Designing an antibody against a 4Fe-4S ferredoxin-type protein

The target is a 4Fe-4S ferredoxin-type domain-containing protein from Pseudomonadota.

Target sequence: MPQIDRNRCEGKDDCVRVCPYQVFEVRRMDAEDFSELSFKGKVKAVLHGRMTAYTPAADACRACGLCVTACPEDAIRLVKNPARQAQPAATE

The binder is an antibody Fv, starting from: VH: EVQLVQSGAEVKKPGESLKISCKGSGYNLIELQIGWVRQMPGKGLEWMGVILVSGSLTRYSPSFQGQVTISADKSISTAYLQWSSLKASDTAMYYCARYQYTEYSDYYYAIIDVWGKGTTVTVSS VL: QSVLTQPPSASGTPGQRVTISCSGSSSKFEGYVVYWYQQLPGTAPKLFIYRNNERPSGVPDRFSGSKSGTSASLAISGLRSEDEADYYCAADGPTNTPDVFGTGTKVTVL

A model of the two together, with the target as the first chain:
Amino acid sequence: MPQIDRNRCEGKDDCVRVCPYQVFEVRRMDAEDFSELSFKGKVKAVLHGRMTAYTPAADACRACGLCVTACPEDAIRLVKNPARQAQPAATE
Amino acid sequence: EVQLVQSGAEVKKPGESLKISCKGSGYNLIELQIGWVRQMPGKGLEWMGVILVSGSLTRYSPSFQGQVTISADKSISTAYLQWSSLKASDTAMYYCARYQYTEYSDYYYAIIDVWGKGTTVTVSS
Amino acid sequence: QSVLTQPPSASGTPGQRVTISCSGSSSKFEGYVVYWYQQLPGTAPKLFIYRNNERPSGVPDRFSGSKSGTSASLAISGLRSEDEADYYCAADGPTNTPDVFGTGTKVTVL
């Protein structure tokens, strides 16, 4: 699943546009997530309307990496989805 | 498996336009990411840029920004490299290559595991 | 664009060990994952090492990779005449994908 560095993410929609599995949503950052930003991260977030990327459909991610290449802020990396526990790919 | 088929060799004169192609085939073509790499005669490999074929999003090396156009036609899983006006210094081998994400430890990482055979471009008067 | 520096050439006799270095700027290079490609004359590059030290299937185990904070190395033990080729390191760059290549090293088997 994608893991987003919220200190780097500027709430651009490149990840939404390129993801063929509709994993991402760009919206206003939750108060808890904002509170956990660094000082520089908070300033940056305010300048971009506190917008960030979320992964409400993370289970649909196939780890193809399009979002990693597309992100201009280098805010995304791909991690194993703990809920899937690295299940065998049973796609046929 | 994914294969990359590049268009044939080109012999051109300075000032002519050119568009060369790289067609992907195989599984998961919706996820196709194609990089372009130049190799001038007797020289090393130079990364030119990458395109997300289905998303039509392109990123360029600073050295090639504004010098070439990278584009795609997702309906046929094909990427293109294009010059509006060739120079003699554009004489080179041009490879396309695919990025593939693979699992390692707790993360996924890109590799370039599939290369086209290359397209030779010769520009001379 | 960042450049990965390699020696222009290296040589050895059959059976010897040859090493090739790859270095970049200290701040960026320390965070990079390094790849190595072999290019035989007249052919496309072939992936020999990825993620600093892993070999794809079909690459002989006499090829090994390592990385420390300021440099990476490709080692060829038991050098053979078929190892005569150009070798390139590569690293992740601005796209977080392998988009920076080294200057290349020509390996000659004496």

The site includes helical residues such as D14, V18 and V68 to A70, the strand from I76 to V79, and loop residues such as Y21, R62 to G65, D74 and K80. Binder residues carry H: or L: for heavy or light chain, numbered sequentially along each, and unprefixed residues are the target's. All structures and binding effects here are computed, not measured. Each mutant is built on and compared with the template, the best design so far.

1. Should the mutant with H:L52->Y and H:S105->D bind worse than the template? Prediction: yes, far worse. H:L52 nestles among V18, L66, T69 and A70, and the backbone of H:S105 hydrogen-bonds to K80. The mutant has no reliable docked structure. Tyrosine may be too bulky for that largely nonpolar patch, but the two effects cannot be separated.

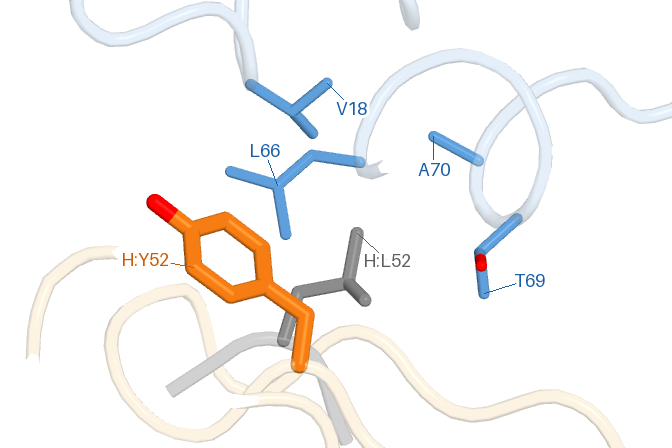
H:L52->Y beside V18, L66, T69 and A70, with the old side chain gray, the new one orange and target residues blue. Here and below, any dashes link polar atoms that lie close in one sampled model; some don't hold up in repeat predictions, and the text doesn't count them.

2. Is binding worse or better with H:R59->Y? Prediction: worse. The arginine hydrogen-bonds to the backbone of T69, whereas tyrosine finds no lasting partner. A long, flexible hydrogen-bond donor probably reaches that backbone more easily than a rigid ring does.

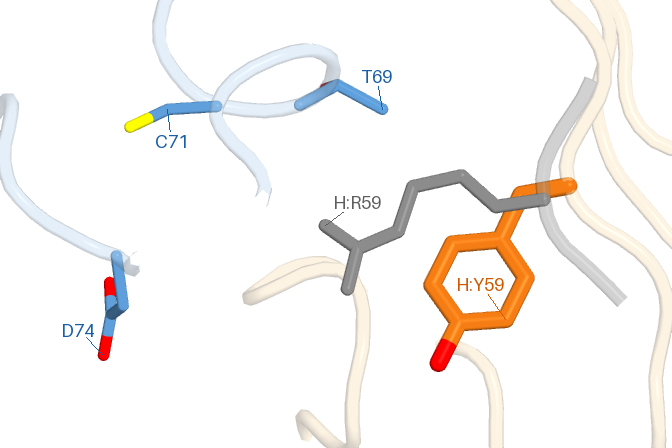
H:R59->Y with T69, C71 and D74.

3. Is binding enhanced by H:Y101->Q together with L:P94->R? Prediction: no, essentially unaltered. Glutamine keeps the tyrosine's contact with C64 and G65 but not with V68 and L78. The proline only grazes D74, and its replacement brings positive charge near R77. Hydrogen bonds from H:Q33 to G65, H:R59 to T69 and L:N96 to D74 disappear. L:N96 now packs against V68 and bonds to T69, which may compensate.

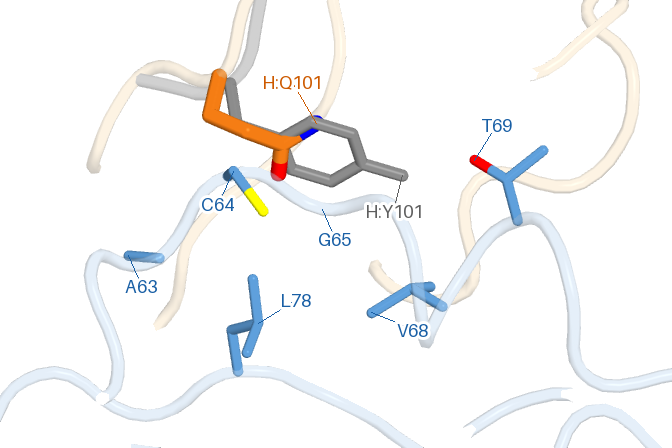
H:Y101->Q with C64, G65, V68 and L78.

4. Should we expect weaker binding from H:E31->D with H:Y101->P? Prediction: yes, weaker. In the template, H:E31 hydrogen-bonds to Y21, touches C64 and forms a salt bridge with R62. The mutant docks differently, with the shorter aspartate against L47 and the proline making no steady contact. Proline both removes the aromatic ring and constrains the backbone, though either substitution could cause the shift.

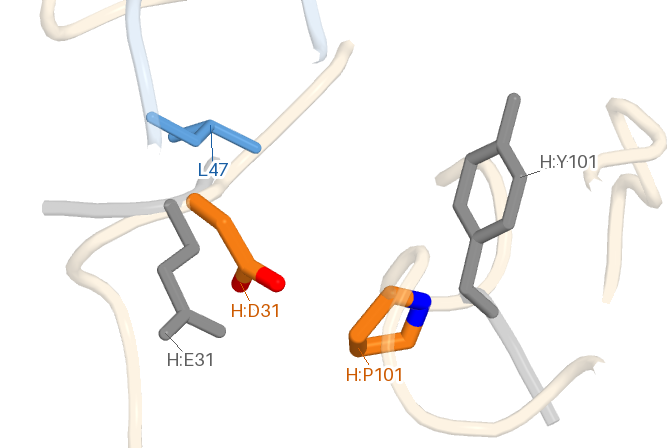
H:Y101->P and H:E31->D with L47, the old binder laid onto the new pose.

5. Does L:P94->I make binding worse or better? Prediction: neither; it is about the same. Isoleucine, like proline, only brushes D74, so the new side chain seems to have little to grip.

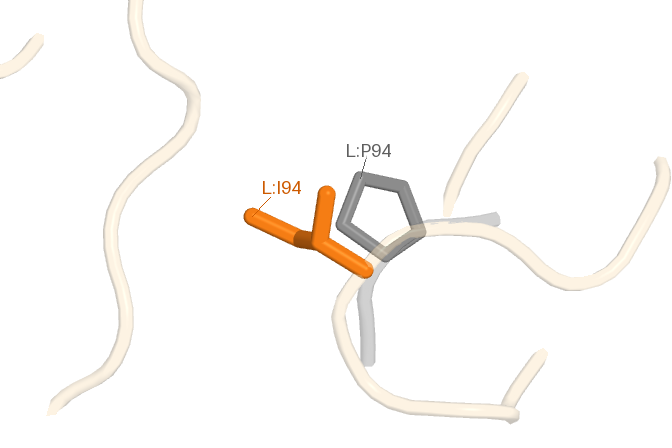
L:P94->I, with no target residue close enough to draw.

6. Do H:Q33->Y and L:N96->H enhance binding? Prediction: no, it is greatly diminished. H:Q33 hydrogen-bonds to T69 and the backbone of C64 and G65 while lying against L66, and L:N96 bonds to D74. With both amides replaced, no dependable pose emerges. Tyrosine probably cannot reproduce the glutamine's close-fitting network, although histidine may share the blame.

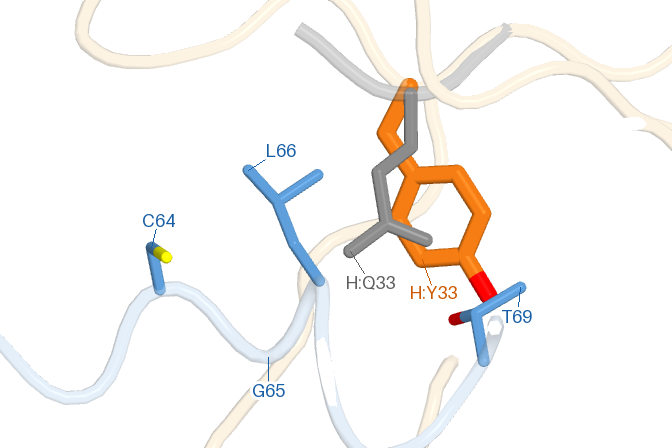
H:Q33->Y with C64, G65, L66 and T69, the mutant laid onto the earlier design's pose.

7. Should H:L52->T with H:Y108->V bind worse than the template? Prediction: yes, much worse. H:Y108 lies across A63, L78, V79 and K80 and pairs its backbone with that of L78, while H:L52 covers the patch around V18 and L66. The mutant cannot be docked with confidence. Both replacements are shorter and beta-branched, and may leave these surfaces poorly filled.

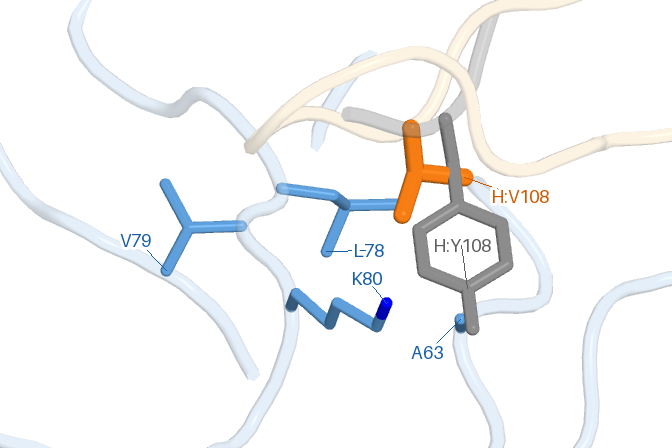
H:Y108->V with A63, L78, V79 and K80.

8. Is binding worse or better with H:Y108->L and L:N96->D? Prediction: worse. The binder adopts another pose, in which the leucine meets K40 and K44 instead of the L78 strand, and the aspartate leaves D74 for S38, F39 and K40. Losing the ring, or placing an acid beside acidic D74, could each unsettle the original arrangement.

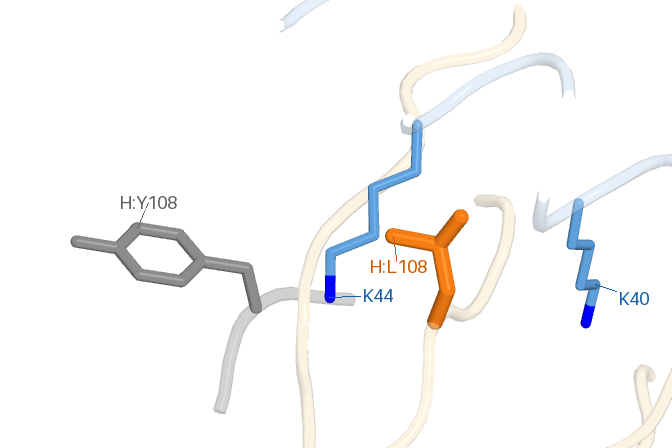
H:Y108->L with K40 and K44, the old binder laid onto the new pose.

9. Is binding enhanced by H:L57->K? Prediction: yes, enhanced. Leucine touches D14, V18 and A70. Lysine keeps only A70, but nearby H:R59 gains a salt bridge with D74. That bridge, and perhaps a positive charge near acidic D14, may outweigh the lost packing. This mutant becomes the template.

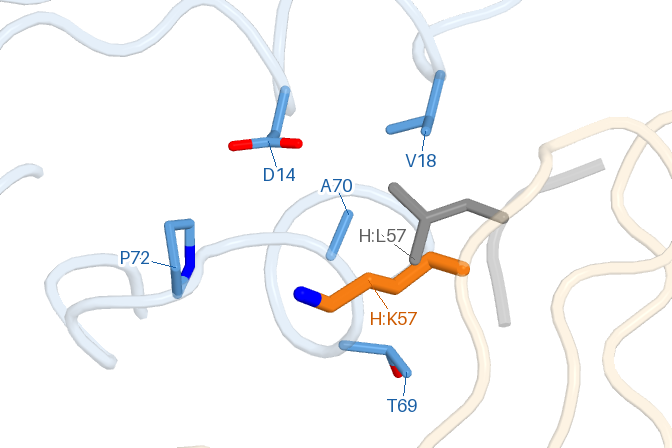
H:L57->K with D14, V18, T69, A70 and P72.

10. Should H:Y108->Q weaken binding? Prediction: yes, greatly. The tyrosine packs against A63, L78 and V79, with a backbone bond to L78, and glutamine leaves no trustworthy pose. This single substitution isolates the position. Since glutamine could make the same backbone bond, the broad ring is probably what matters, which also fits the valine and leucine mutants.

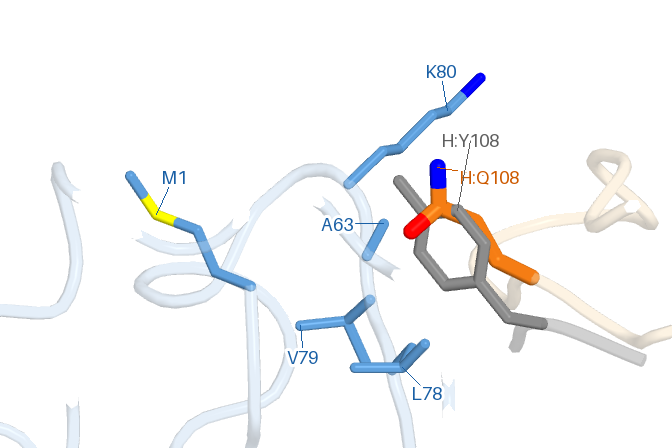
H:Y108->Q with A63, L78, V79 and K80.

11. Is binding worse or better with H:Y101->K? Prediction: far worse. The tyrosine rests on C64, G65 and L78, and with lysine no convincing complex forms. Neutral glutamine is tolerated here in mutant 3, so the likely problem is a charge pressed against an uncharged surface, beyond simply losing the ring.

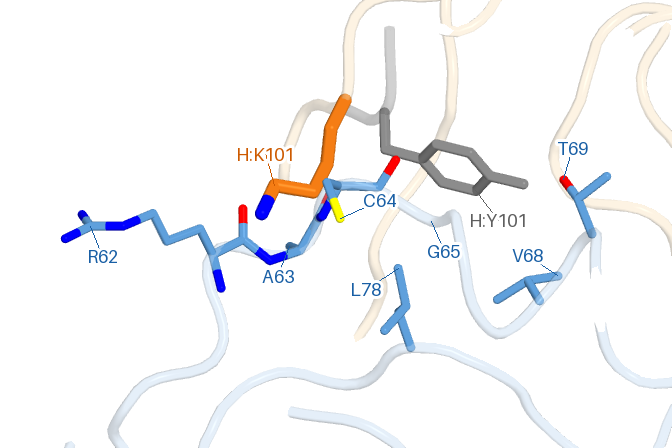
H:Y101->K with C64, G65, V68 and L78, the mutant laid onto the earlier design's pose.

12. Does H:E31->L enhance binding? Prediction: no, it is essentially unaltered. Leucine keeps the contact with C64 but gives up the glutamate's packing and hydrogen bond with Y21, and H:I30 slips off P20. These contacts appear dispensable, which suggests that the proline may be the greater burden in mutant 4.

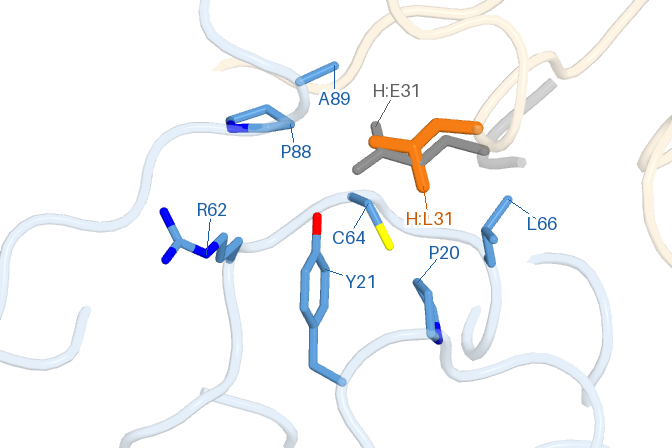
H:E31->L with P20, Y21, R62 and C64.

13. Should L:T95->Y bind worse than the template? Prediction: no, it should bind better. Threonine hardly reaches V68, I76 and R77, whereas tyrosine packs against D5, A75, I76 and R77. The larger ring apparently fills unused space and extends the interface along the strand. This mutant is the new template.

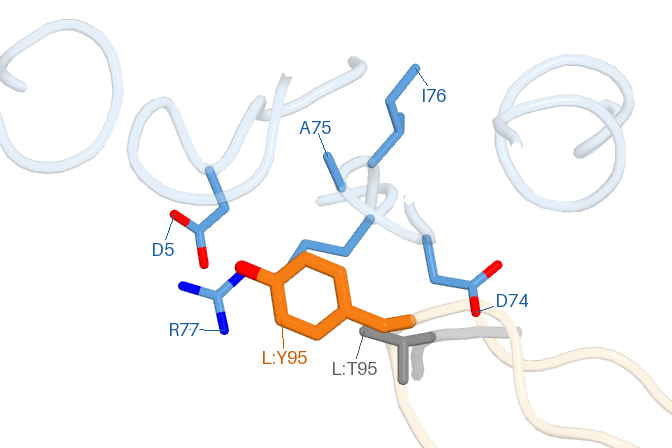
L:T95->Y with D5, D74, A75, I76 and R77.

14. Is binding worse or better with H:I30->V? Prediction: neither; it is about unchanged. Both side chains rest on P20, so the extra carbon of isoleucine seems to add little. The template keeps isoleucine.

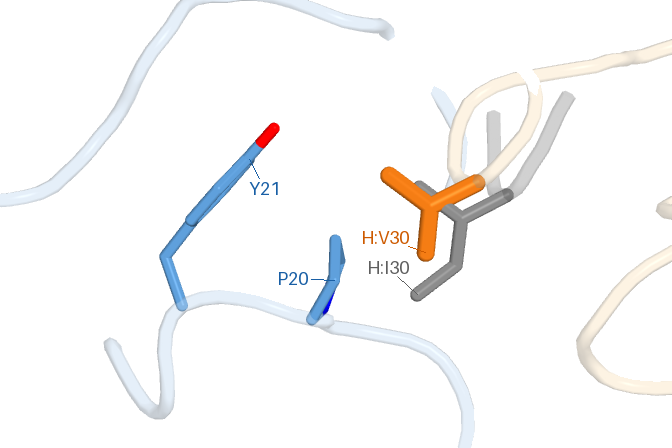
H:I30->V with P20 and Y21.

15. Is binding enhanced by H:Y107->K with L:N96->I? Prediction: no, it is sharply diminished. The tyrosine hydrogen-bonds to R77 and packs against R77 and V79, while lysine merely sets a like charge near R77. Isoleucine loses the asparagine's contacts with V68 and D74, and H:R59 loses a bond to the C71 backbone. Lost packing and repulsion are plausible causes, but neither substitution is tested alone.

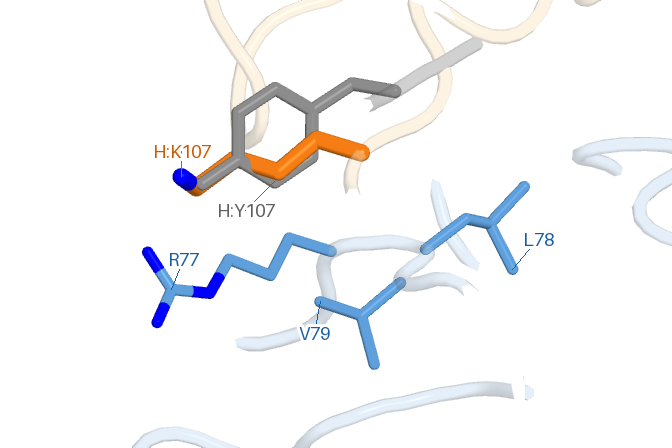
H:Y107->K with R77, L78 and V79.

16. Should H:Y101->F with H:E103->Y weaken binding? Prediction: no, binding should improve. Phenylalanine keeps the contacts with C64, G65, V68 and L78, so the hydroxyl seems unnecessary. H:Y103 still packs against K80, without the glutamate's salt bridge. New packing joins H:V50 to T69, H:Y108 to K80 and L:Y95 to R8, while H:D106 loses its backbone bond to K80 and L:N96 lets go of V68 and D74. The added packing may outweigh these losses, though the credit belongs to the pair. Both substitutions enter the template.

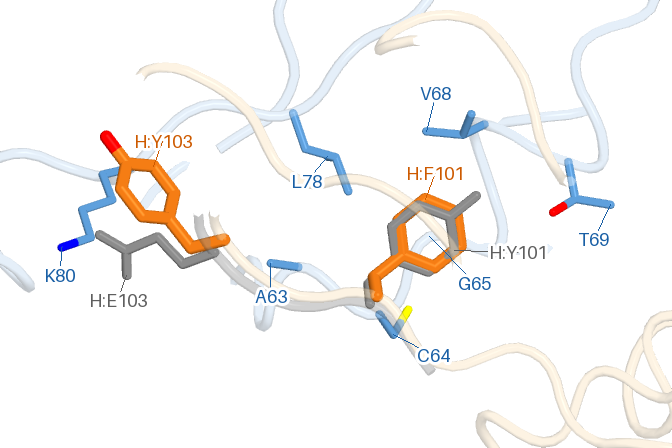
H:Y101->F and H:E103->Y with C64, G65, V68, L78 and K80.

17. Is binding worse or better with H:N28->D and H:R59->W? Prediction: far worse. The aspartate forms a salt bridge with R62, which asparagine scarcely touches. Tryptophan keeps the bond to the T69 backbone and packs against T69 and P72, but loses the arginine's links to C71 and D74. H:Q33 and L:N96 gain contact with T69, yet H:Q33 loses its bond to C64, H:V50 leaves T69 and H:F101 leaves L78. Given mutant 2, removing the arginine is the likelier cause.

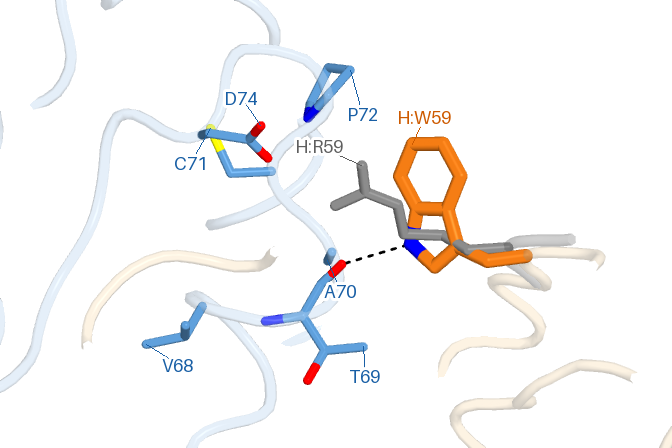
H:R59->W with T69, C71, P72 and D74.

The best design overall is mutant 16, which carries H:L57->K, L:T95->Y, H:Y101->F and H:E103->Y and is predicted to bind far better than the start. In its confidently modelled interface, H:K57 also forms a salt bridge with D14, and L:Y95 hydrogen-bonds to R77.

Final sequence: VH: EVQLVQSGAEVKKPGESLKISCKGSGYNLIELQIGWVRQMPGKGLEWMGVILVSGSKTRYSPSFQGQVTISADKSISTAYLQWSSLKASDTAMYYCARYQFTYYSDYYYAIIDVWGKGTTVTVSS VL: QSVLTQPPSASGTPGQRVTISCSGSSSKFEGYVVYWYQQLPGTAPKLFIYRNNERPSGVPDRFSGSKSGTSASLAISGLRSEDEADYYCAADGPYNTPDVFGTGTKVTVL

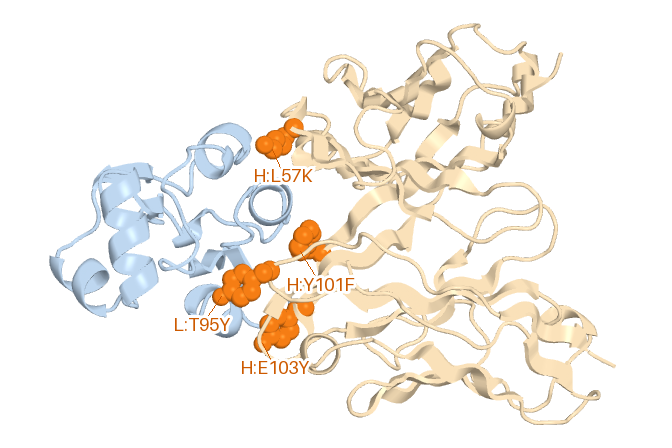
The whole final complex, with the target pale blue, the binder pale orange and side chains that differ from the start as orange spheres.

What does this target want from a binder? The predictions favor aromatic side chains along the stretch from A75 to K80, most clearly tyrosine at H:108 and L:95. With evidence only from paired substitutions, they also favor tyrosine at H:107 and H:103 and phenylalanine at H:101, over C64, G65 and V68. Near acidic D14 and D74 they favor long, positive side chains, lysine at H:57 and arginine at H:59. The hydrogen-bonding H:Q33 and the nonpolar H:L52 look worth keeping, although neither is changed alone. H:30, H:31 and L:94 tolerate the nonpolar replacements tried, without gain.

The predictions argue against smaller, nonaromatic residues at H:108, rings at H:59 and lysine at H:101, and less directly against proline at H:101 and lysine at H:107. They also caution against judging by one bond, since a design can gain a salt bridge and fare worse, or lose one and improve.